Substitutions in a minibinder against a TetR/AcrR family regulator

The target was a TetR/AcrR family transcriptional regulator from Alphaproteobacteria.

Target sequence: MKRKPQEEVQTRIVNAVTKVASERGIGGTSMANVAKAARVSAGTLYLHFASKEDMLQKAYLSVKHAFHDKLMQSIQDAKTPEIAIKALWNALLEFQTARPTAFLYLEYAGAAQVLTEAQRAQVAPLQQDVNEPIRLAIEQGTITVSLDIATNLLIGSAMHLARKHALAGTAIPADEADQTYARVWAALTLQQT

Starting binder sequence: DDDDDDNEERRADILMLLAAMLSFYWFFGEPPTPETARFMRALLRELEELDDDDDDDDDDDDD

Predicted starting complex, target first:
Amino acid sequence: MKRKPQEEVQTRIVNAVTKVASERGIGGTSMANVAKAARVSAGTLYLHFASKEDMLQKAYLSVKHAFHDKLMQSIQDAKTPEIAIKALWNALLEFQTARPTAFLYLEYAGAAQVLTEAQRAQVAPLQQDVNEPIRLAIEQGTITVSLDIATNLLIGSAMHLARKHALAGTAIPADEADQTYARVWAALTLQQT
Amino acid sequence: DDDDDDNEERRADILMLLAAMLSFYWFFGEPPTPETARFMRALLRELEELDDDDDDDDDDDDD
Repeated sequence: MKRKPQEEVQTRIVNAVTKVASERGIGGTSMANVAKAARVSAGTLYLHFASKEDMLQKAYLSVKHAFHDKLMQSIQDAKTPEIAIKALWNALLEFQTARPTAFLYLEYAGAAQVLTEAQRAQVAPLQQDVNEPIRLAIEQGTITVSLDIATNLLIGSAMHLARKHALAGTAIPADEADQTYARVWAALTLQQT
Repeated sequence: DDDDDDNEERRADILMLLAAMLSFYWFFGEPPTPETARFMRALLRELEELDDDDDDDDDDDDD
């Protein structure tokens, strides 16, 4: 009896947002079709969200924090930056397997730039946590490119592989993931020519 | 033969790296920094050189 019904309803609405947006895109997402998918009235939906924009933003932040928690859990026992970076990369793929519509929502809403500048500043510390092992590997000389290039390649390669399989509705084969990571790691550690 | 295998492997590496970087920009909706854009252009130049070397080295029909 100590469950929080509002929290459970918000979770159901967030899941409905990610499902609707994955099927229709951000532009095709409406308060009406989210309310239907979440099995709530439009009035209930407006009690939680002031507008479609507010709903899309709060759903993004909710999924982003859940994703961040998964990433941080994956590295809590990592002994070196190299181990942590690989664990983060694999946790990205694991989150996508467990929650493919949520992952697609991050991609679509990110591309549509649904967050305001203030909201992007609110989530920026989450990115610093992910950047920390990469920054350490750069400081140690293991990674030979800038933080910007390293994060681009690590995040982008995982997103590319994840999007490919999420759209196909298939699991990511372990050998394909290993090969992709190896290619990225070689690029991150390449000596200059 | 070893050079051809290395070129094919390098071509595949470059294509995967470019796909990753394009996916990053698509996901975040932000333009590349000048440094990252230079990195991508260097990859594109290397890919073009690998294609030209394959055409010129083994199948020179001009002479």

All structures and binding effects described here were predicted by computer, and none was measured.

1. The first mutant carried M16L in the binder's first helix, where methionine lay against target R183 and V184. With M16L included, the binder was predicted to outbind the starting design by a wide margin. Leucine rested on target T180 and R183, while binder M21 lost touch with target N152 and binder F28 with target I155. The contacts did not explain so large a gain, though a compact, less flexible side chain may have settled more easily here. This mutant became the template, the design on which further substitutions were made.

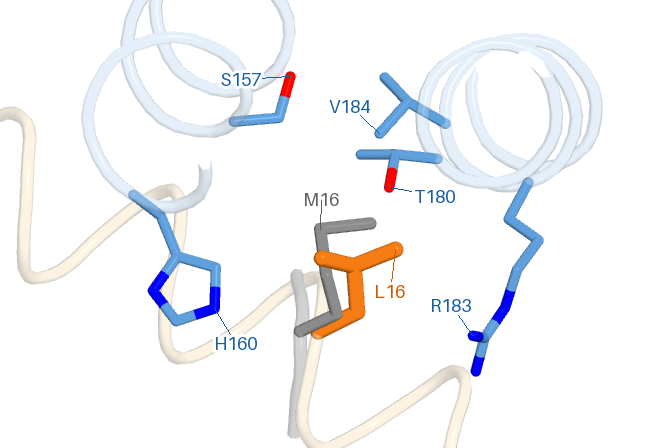
M16L near target T180, R183 and V184, with the old side chain in gray, the new one in orange and target residues in blue. These views use one predicted model apiece and draw its polar contacts as dashes; the text counts only contacts that most of the models share.

2. F27I replaced a first-helix ring that contacted target E107 and M159. The change was predicted to hurt binding severely, and it was dropped. Isoleucine kept only M159, suggesting that the shorter, branched side chain could not span the surface the ring had covered.

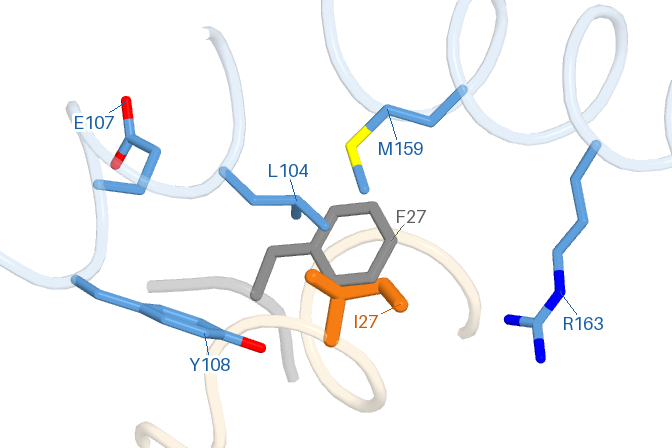
F27I beside target E107 and M159.

3. D13E and A19L came together in the first helix. Binder D13 formed a salt bridge with target R183, and binder A19 touched target H160. For predicted binding, the pair was detrimental and was not kept. Glutamate still touched R183 but lost the bridge, leucine stayed on H160, and binder S23 lost its contact with that histidine. Either poorer charge pairing or crowding at H160 could have been responsible.

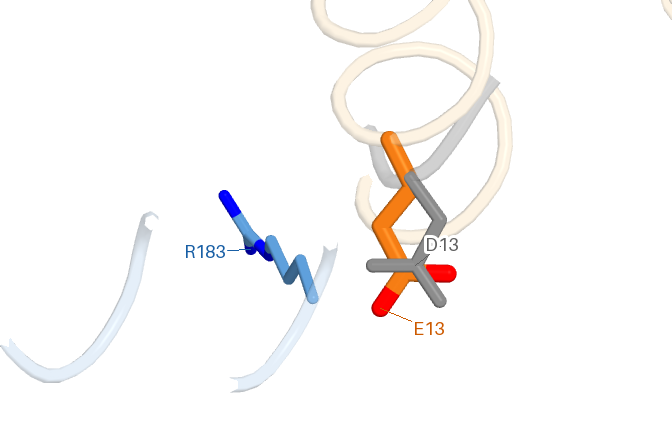
D13E beside target R183.

4. L16F was combined with F39M in the binder's second helix. The leucine lay on target T180 and R183, and the phenylalanine on target I149 and L153. Given both substitutions, predicted binding dropped sharply, and the template stood. F16 additionally reached target S157, H160 and V184, while M39 retained only I149. The extra contacts at 16 may have reflected crowding, although the two effects could not be separated.

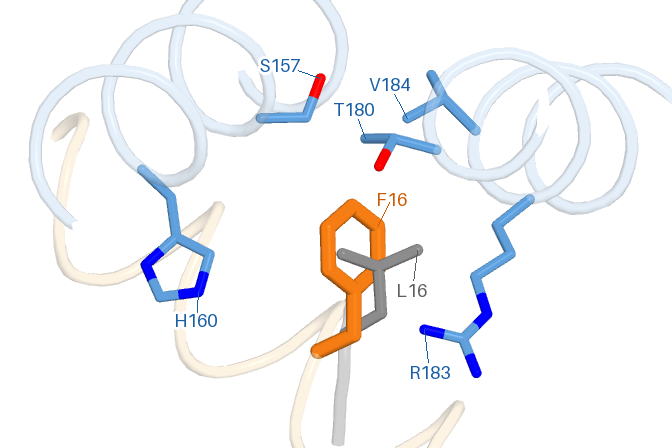
L16F among target S157, H160, T180, R183 and V184.

5. F39L alone replaced the ring lying on target I149 and L153. It was best thought of as neutral for predicted binding, and it was not adopted. Leucine held I149 and gave up L153. That contact therefore seemed dispensable, which pointed toward L16F as the larger problem in mutant 4.

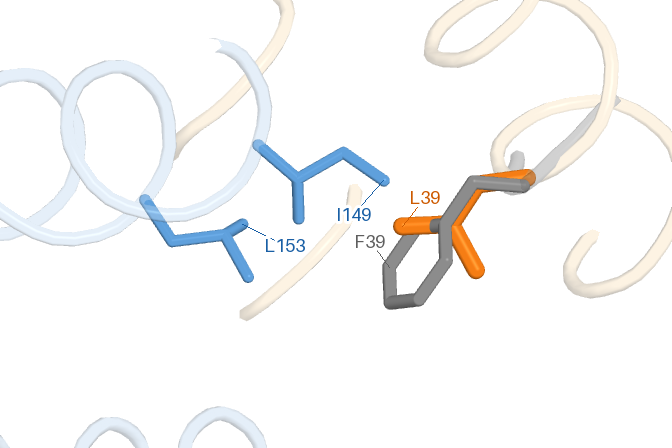
F39L beside target I149 and L153.

6. A12Y and L16Y put tyrosines in the first helix, where A12 only grazed target R183 and L16 sat on target T180 and R183. With both included, the binder was predicted to fall far short of the template, and neither was kept. Y12 leaned on R183. Y16 added contacts with target S157 and H160, including a hydrogen bond to the S157 backbone. As in mutant 4, a ring at 16 was plausibly too bulky, though Y12 may have contributed.

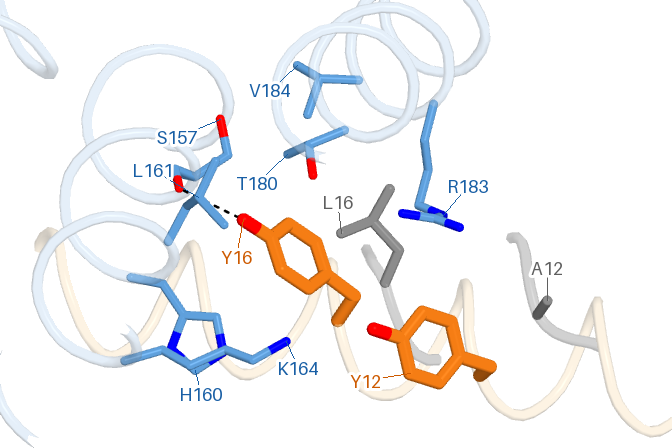
L16Y and A12Y near target S157, H160, T180 and R183.

7. F24I replaced a first-helix ring resting on target N152 and I155. The change hurt predicted binding, so the template stayed. Isoleucine kept both contacts and added target G156, and binder M21 regained target N152. No lost contact accounted for the decline, but a flat ring may have fitted this helical surface better than a branched chain.

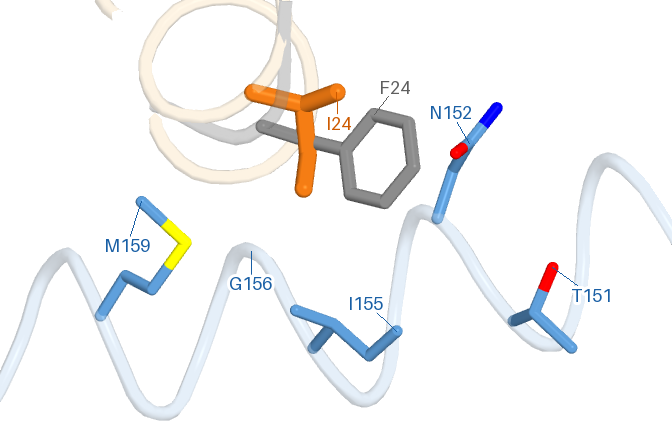
F24I beside target N152, I155 and G156.

8. A20T in the first helix was paired with T36H in the second. A20 sat against target G156 and S157, while T36 only brushed target D148, I149 and N152. For predicted binding, the pair was highly detrimental and was discarded. The mutant could not be placed reliably on the target, so its contacts were unknown. Alanine facing glycine often marks a close approach between helices, and threonine may not have fitted, but histidine could also have been at fault.

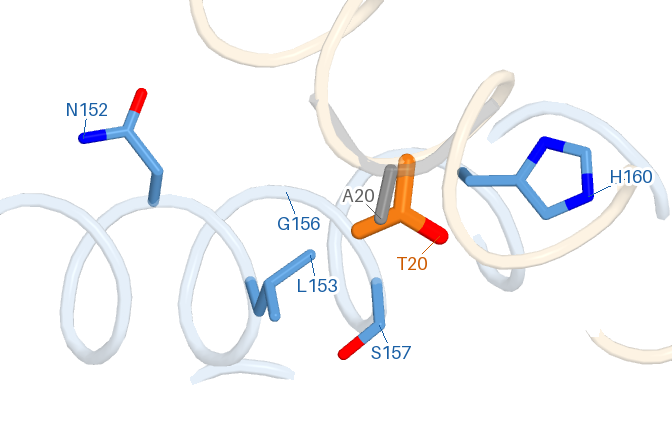
A20T laid onto the template's pose, near target G156 and S157.

9. D13E was tried with E35Y in the second helix. Binder D13 made the salt bridge to target R183. Binder E35 hydrogen-bonded to target S146 and touched target I149, close to the like charge of target D148. Given these substitutions, predicted binding fell steeply, and they were set aside. No trustworthy pose emerged. Disturbing polar contacts on both binder helices at once was a possible cause.

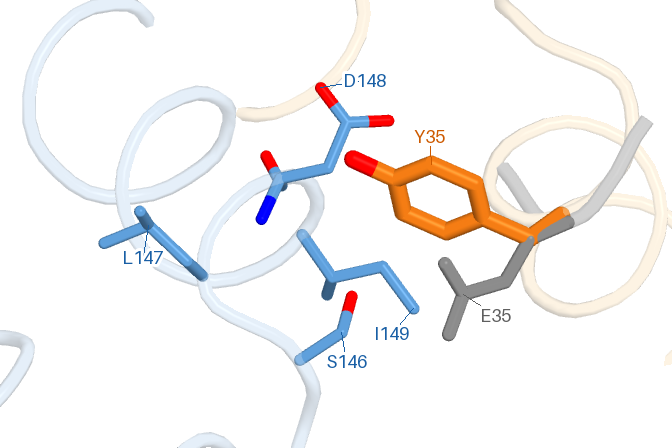
E35Y laid onto the template's pose, near target S146, D148 and I149.

10. F24N and T36R replaced the ring on target N152 and I155 and the threonine that skimmed target D148, I149 and N152. Together they amounted to a predicted downgrade and were not retained. R36 contacted N152 and formed a salt bridge with D148, while N24 kept only N152. The new charge pair apparently did not make up for the lost hydrophobic contact with I155, if it helped at all.

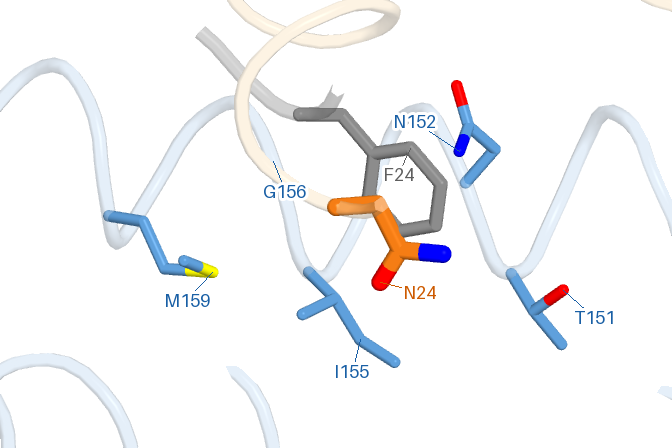
F24N beside target N152 and I155.

11. A20N came with F39M, changing the alanine against target G156 and S157 and the ring on target I149 and L153. With both present, the binder was predicted to underperform the template badly, and both were dropped. Its placement was too uncertain to assign contacts. The result echoed mutant 8 and suggested little room at position 20, although neither mutant isolated that site.

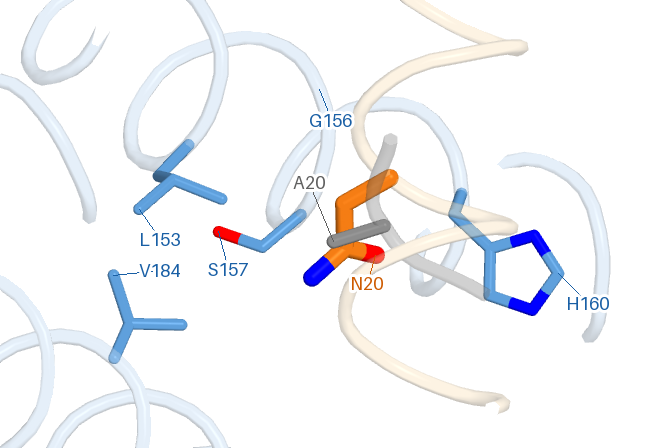
A20N near target L153, G156 and S157.

12. F24W enlarged the ring on target N152 and I155, while D58E altered a second-helix residue with no lasting target contact. The combined change hurt predicted binding and was not kept. Tryptophan retained both contacts and hydrogen-bonded to N152, but binder S23 lost target H160. Since E58 also stayed clear of the target, the likelier cause was the larger ring nudging the first helix out of place.

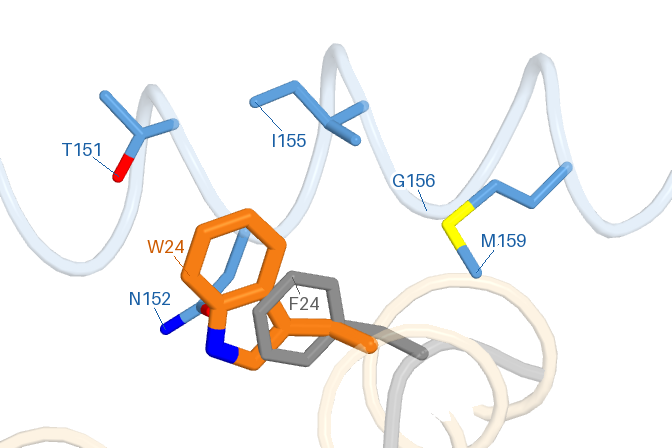
F24W beside target N152 and I155.

13. E35T was combined with F39L. Binder E35 hydrogen-bonded to target S146 and shared target I149 with binder F39, which also touched target L153. For predicted binding, the combination was detrimental, leaving the template unchanged. Both new residues touched only I149. Because F39L alone had been neutral, the cost probably came from E35T and its lost hydrogen bond, despite the removal of a negative charge near target D148.

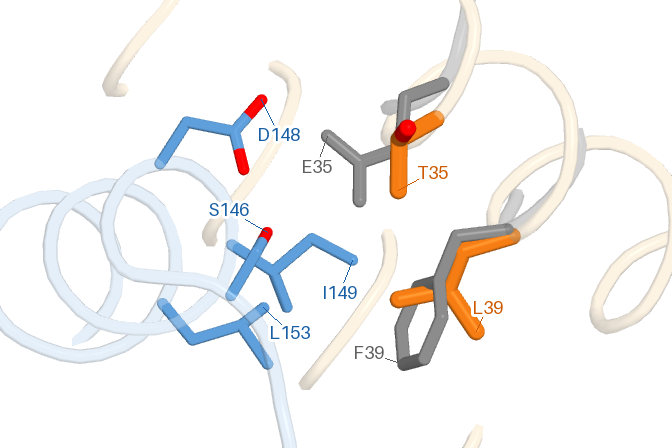
E35T and F39L near target S146, D148, I149 and L153.

14. D13T and M21I changed the first-helix aspartate bridged to target R183 and the methionine on target L153. Given this pair, predicted binding rose, and the mutant became the template. T13 hardly reached R183, but binder E9 took over the salt bridge. I21 stayed on L153, and binder F27 gained target F103. The new charge pairing or a firmer fit of isoleucine could have explained the gain, and neither substitution could be credited alone.

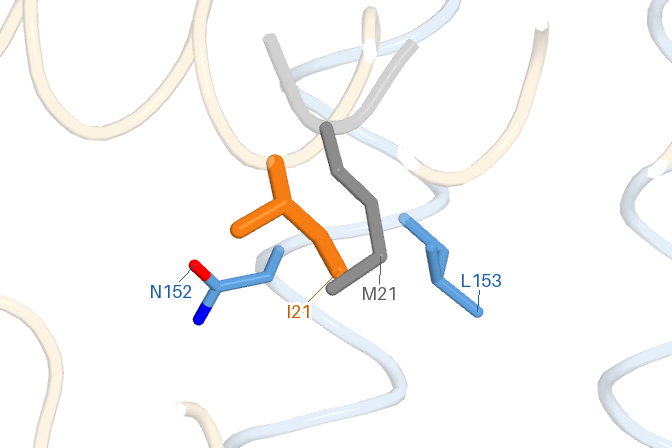
M21I beside target N152 and L153.

15. E35Y and F39W replaced the glutamate hydrogen-bonded to target S146 and the phenylalanine on target I149 and L153. They represented a major downgrade to predicted binding and were discarded. Y35 touched S146 and I149 without the hydrogen bond, while W39 kept the old ring's contacts. The missing bond fitted the pattern of mutant 13, though two bulky rings around I149 may also have crowded each other.

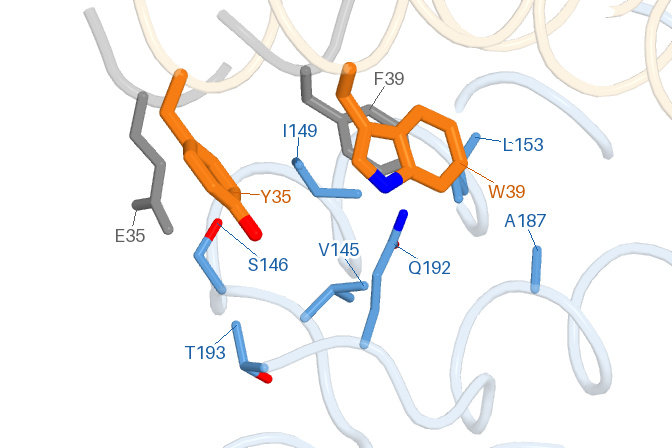
F39W and E35Y near target S146, I149 and L153.

16. W26R in the first helix was paired with F39Y. Binder W26 hydrogen-bonded to target E107, and binder F39 lay on target I149 and L153. With both included, the binder was predicted to outbind the template, and it took that role. R26 rested against E107, though near the like charge of target R163, and Y39 preserved the ring's contacts. Arginine may have suited the acidic E107, but no salt bridge appeared, and the contacts did not show which substitution helped.

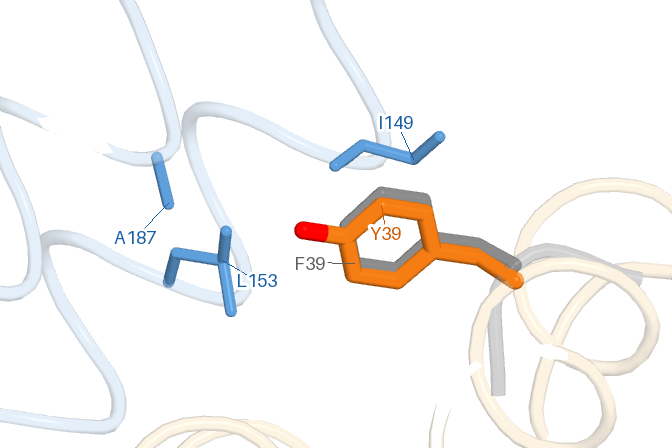
F39Y beside target I149 and L153.

17. E9D shortened the first-helix residue bridged to target R183, and F24Y added a hydroxyl to the ring on target T151, N152 and I155. The change was neutral for predicted binding and was not adopted. D9 kept the salt bridge and added a backbone hydrogen bond with R183, and Y24 kept the ring's contacts. Binder T13 also hydrogen-bonded to R183, while binder R26 lost target E107. Gains and losses may have cancelled.

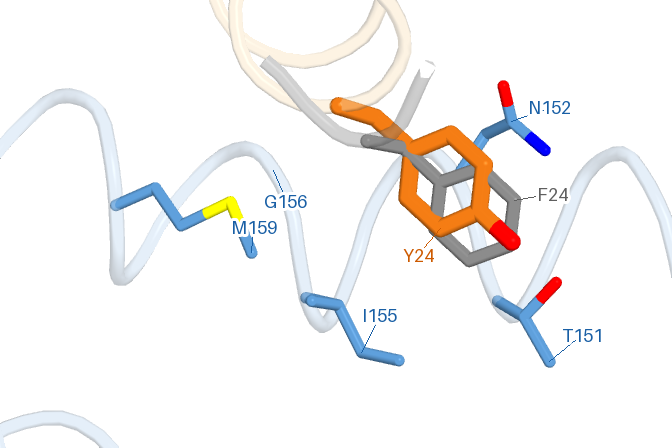
F24Y beside target T151, N152 and I155.

18. F24Y was combined with T33S in the loop between the binder's helices. F24 lay on target T151, N152 and I155, while T33 sat against target D148 and hydrogen-bonded to it. For predicted binding, the pair was neutral, and the template remained. Y24 again kept the ring's contacts, and serine kept the hydrogen bond with less packing. The ring at 24 and the hydroxyl at 33 seemed to be the features that mattered.

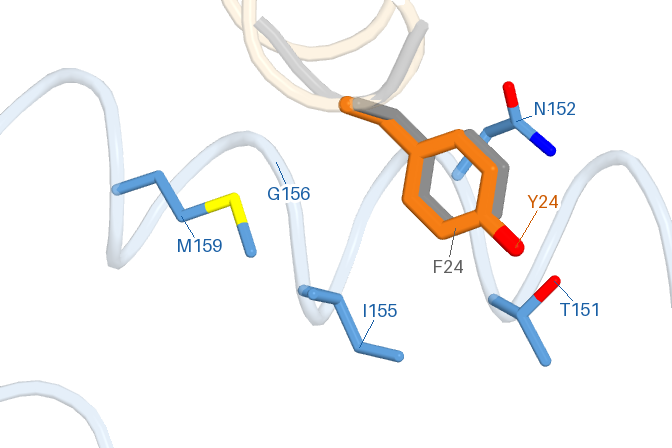
F24Y near target T151, N152 and I155.

The best design was mutant 16, which carried D13T, M16L, M21I, W26R and F39Y. It had a confidently modelled interface and was predicted to bind far better than the starting design.

Final binder sequence: DDDDDDNEERRATILLLLAAILSFYRFFGEPPTPETARYMRALLRELEELDDDDDDDDDDDDD

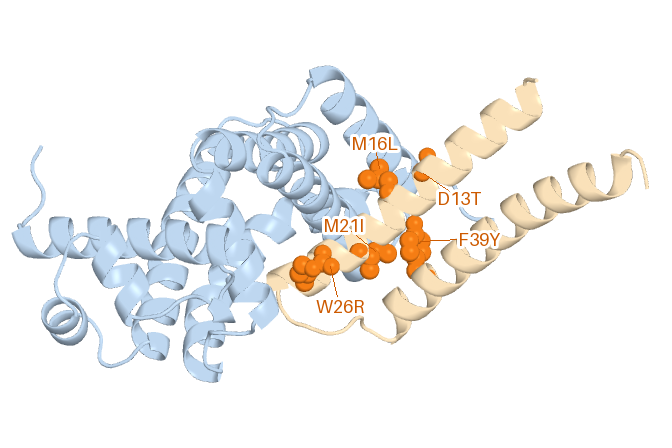
The final complex, with the target in pale blue, the binder in pale orange and side chains that differ from the start as orange spheres.

Against this target, the predictions favored a closely fitted, largely hydrophobic first helix. Leucine at binder position 16, against target T180 and R183, gave the clearest gain. Binder L17 and I21 covered target L153, and binder A20 sat close against target G156 and S157. Position 24 favored phenylalanine or tyrosine over target N152 and I155, and position 27 favored phenylalanine across target E107 and M159. On the second helix, position 39 accepted phenylalanine, leucine or tyrosine against target I149.

Around that core, the favored designs kept an acidic residue paired with target R183, from binder position 13 or 9. They also kept glutamate at 35 for target S146 and a hydroxyl at 33 for target D148. The final model included hydrogen bonds from binder Y25 to target N152, binder T36 to target D148 and the binder G29 backbone to target Q113, and it placed binder R26 beside target E107.

The predictions argued against isoleucine at 24 or 27. Less directly, since those substitutions came in pairs, they also disfavored rings at 16, larger residues at 20, asparagine or tryptophan at 24, and threonine or tyrosine at 35. Added contacts, hydrogen bonds and salt bridges repeatedly appeared in mutants with weaker predicted binding, so side-chain size and shape looked like the better guide.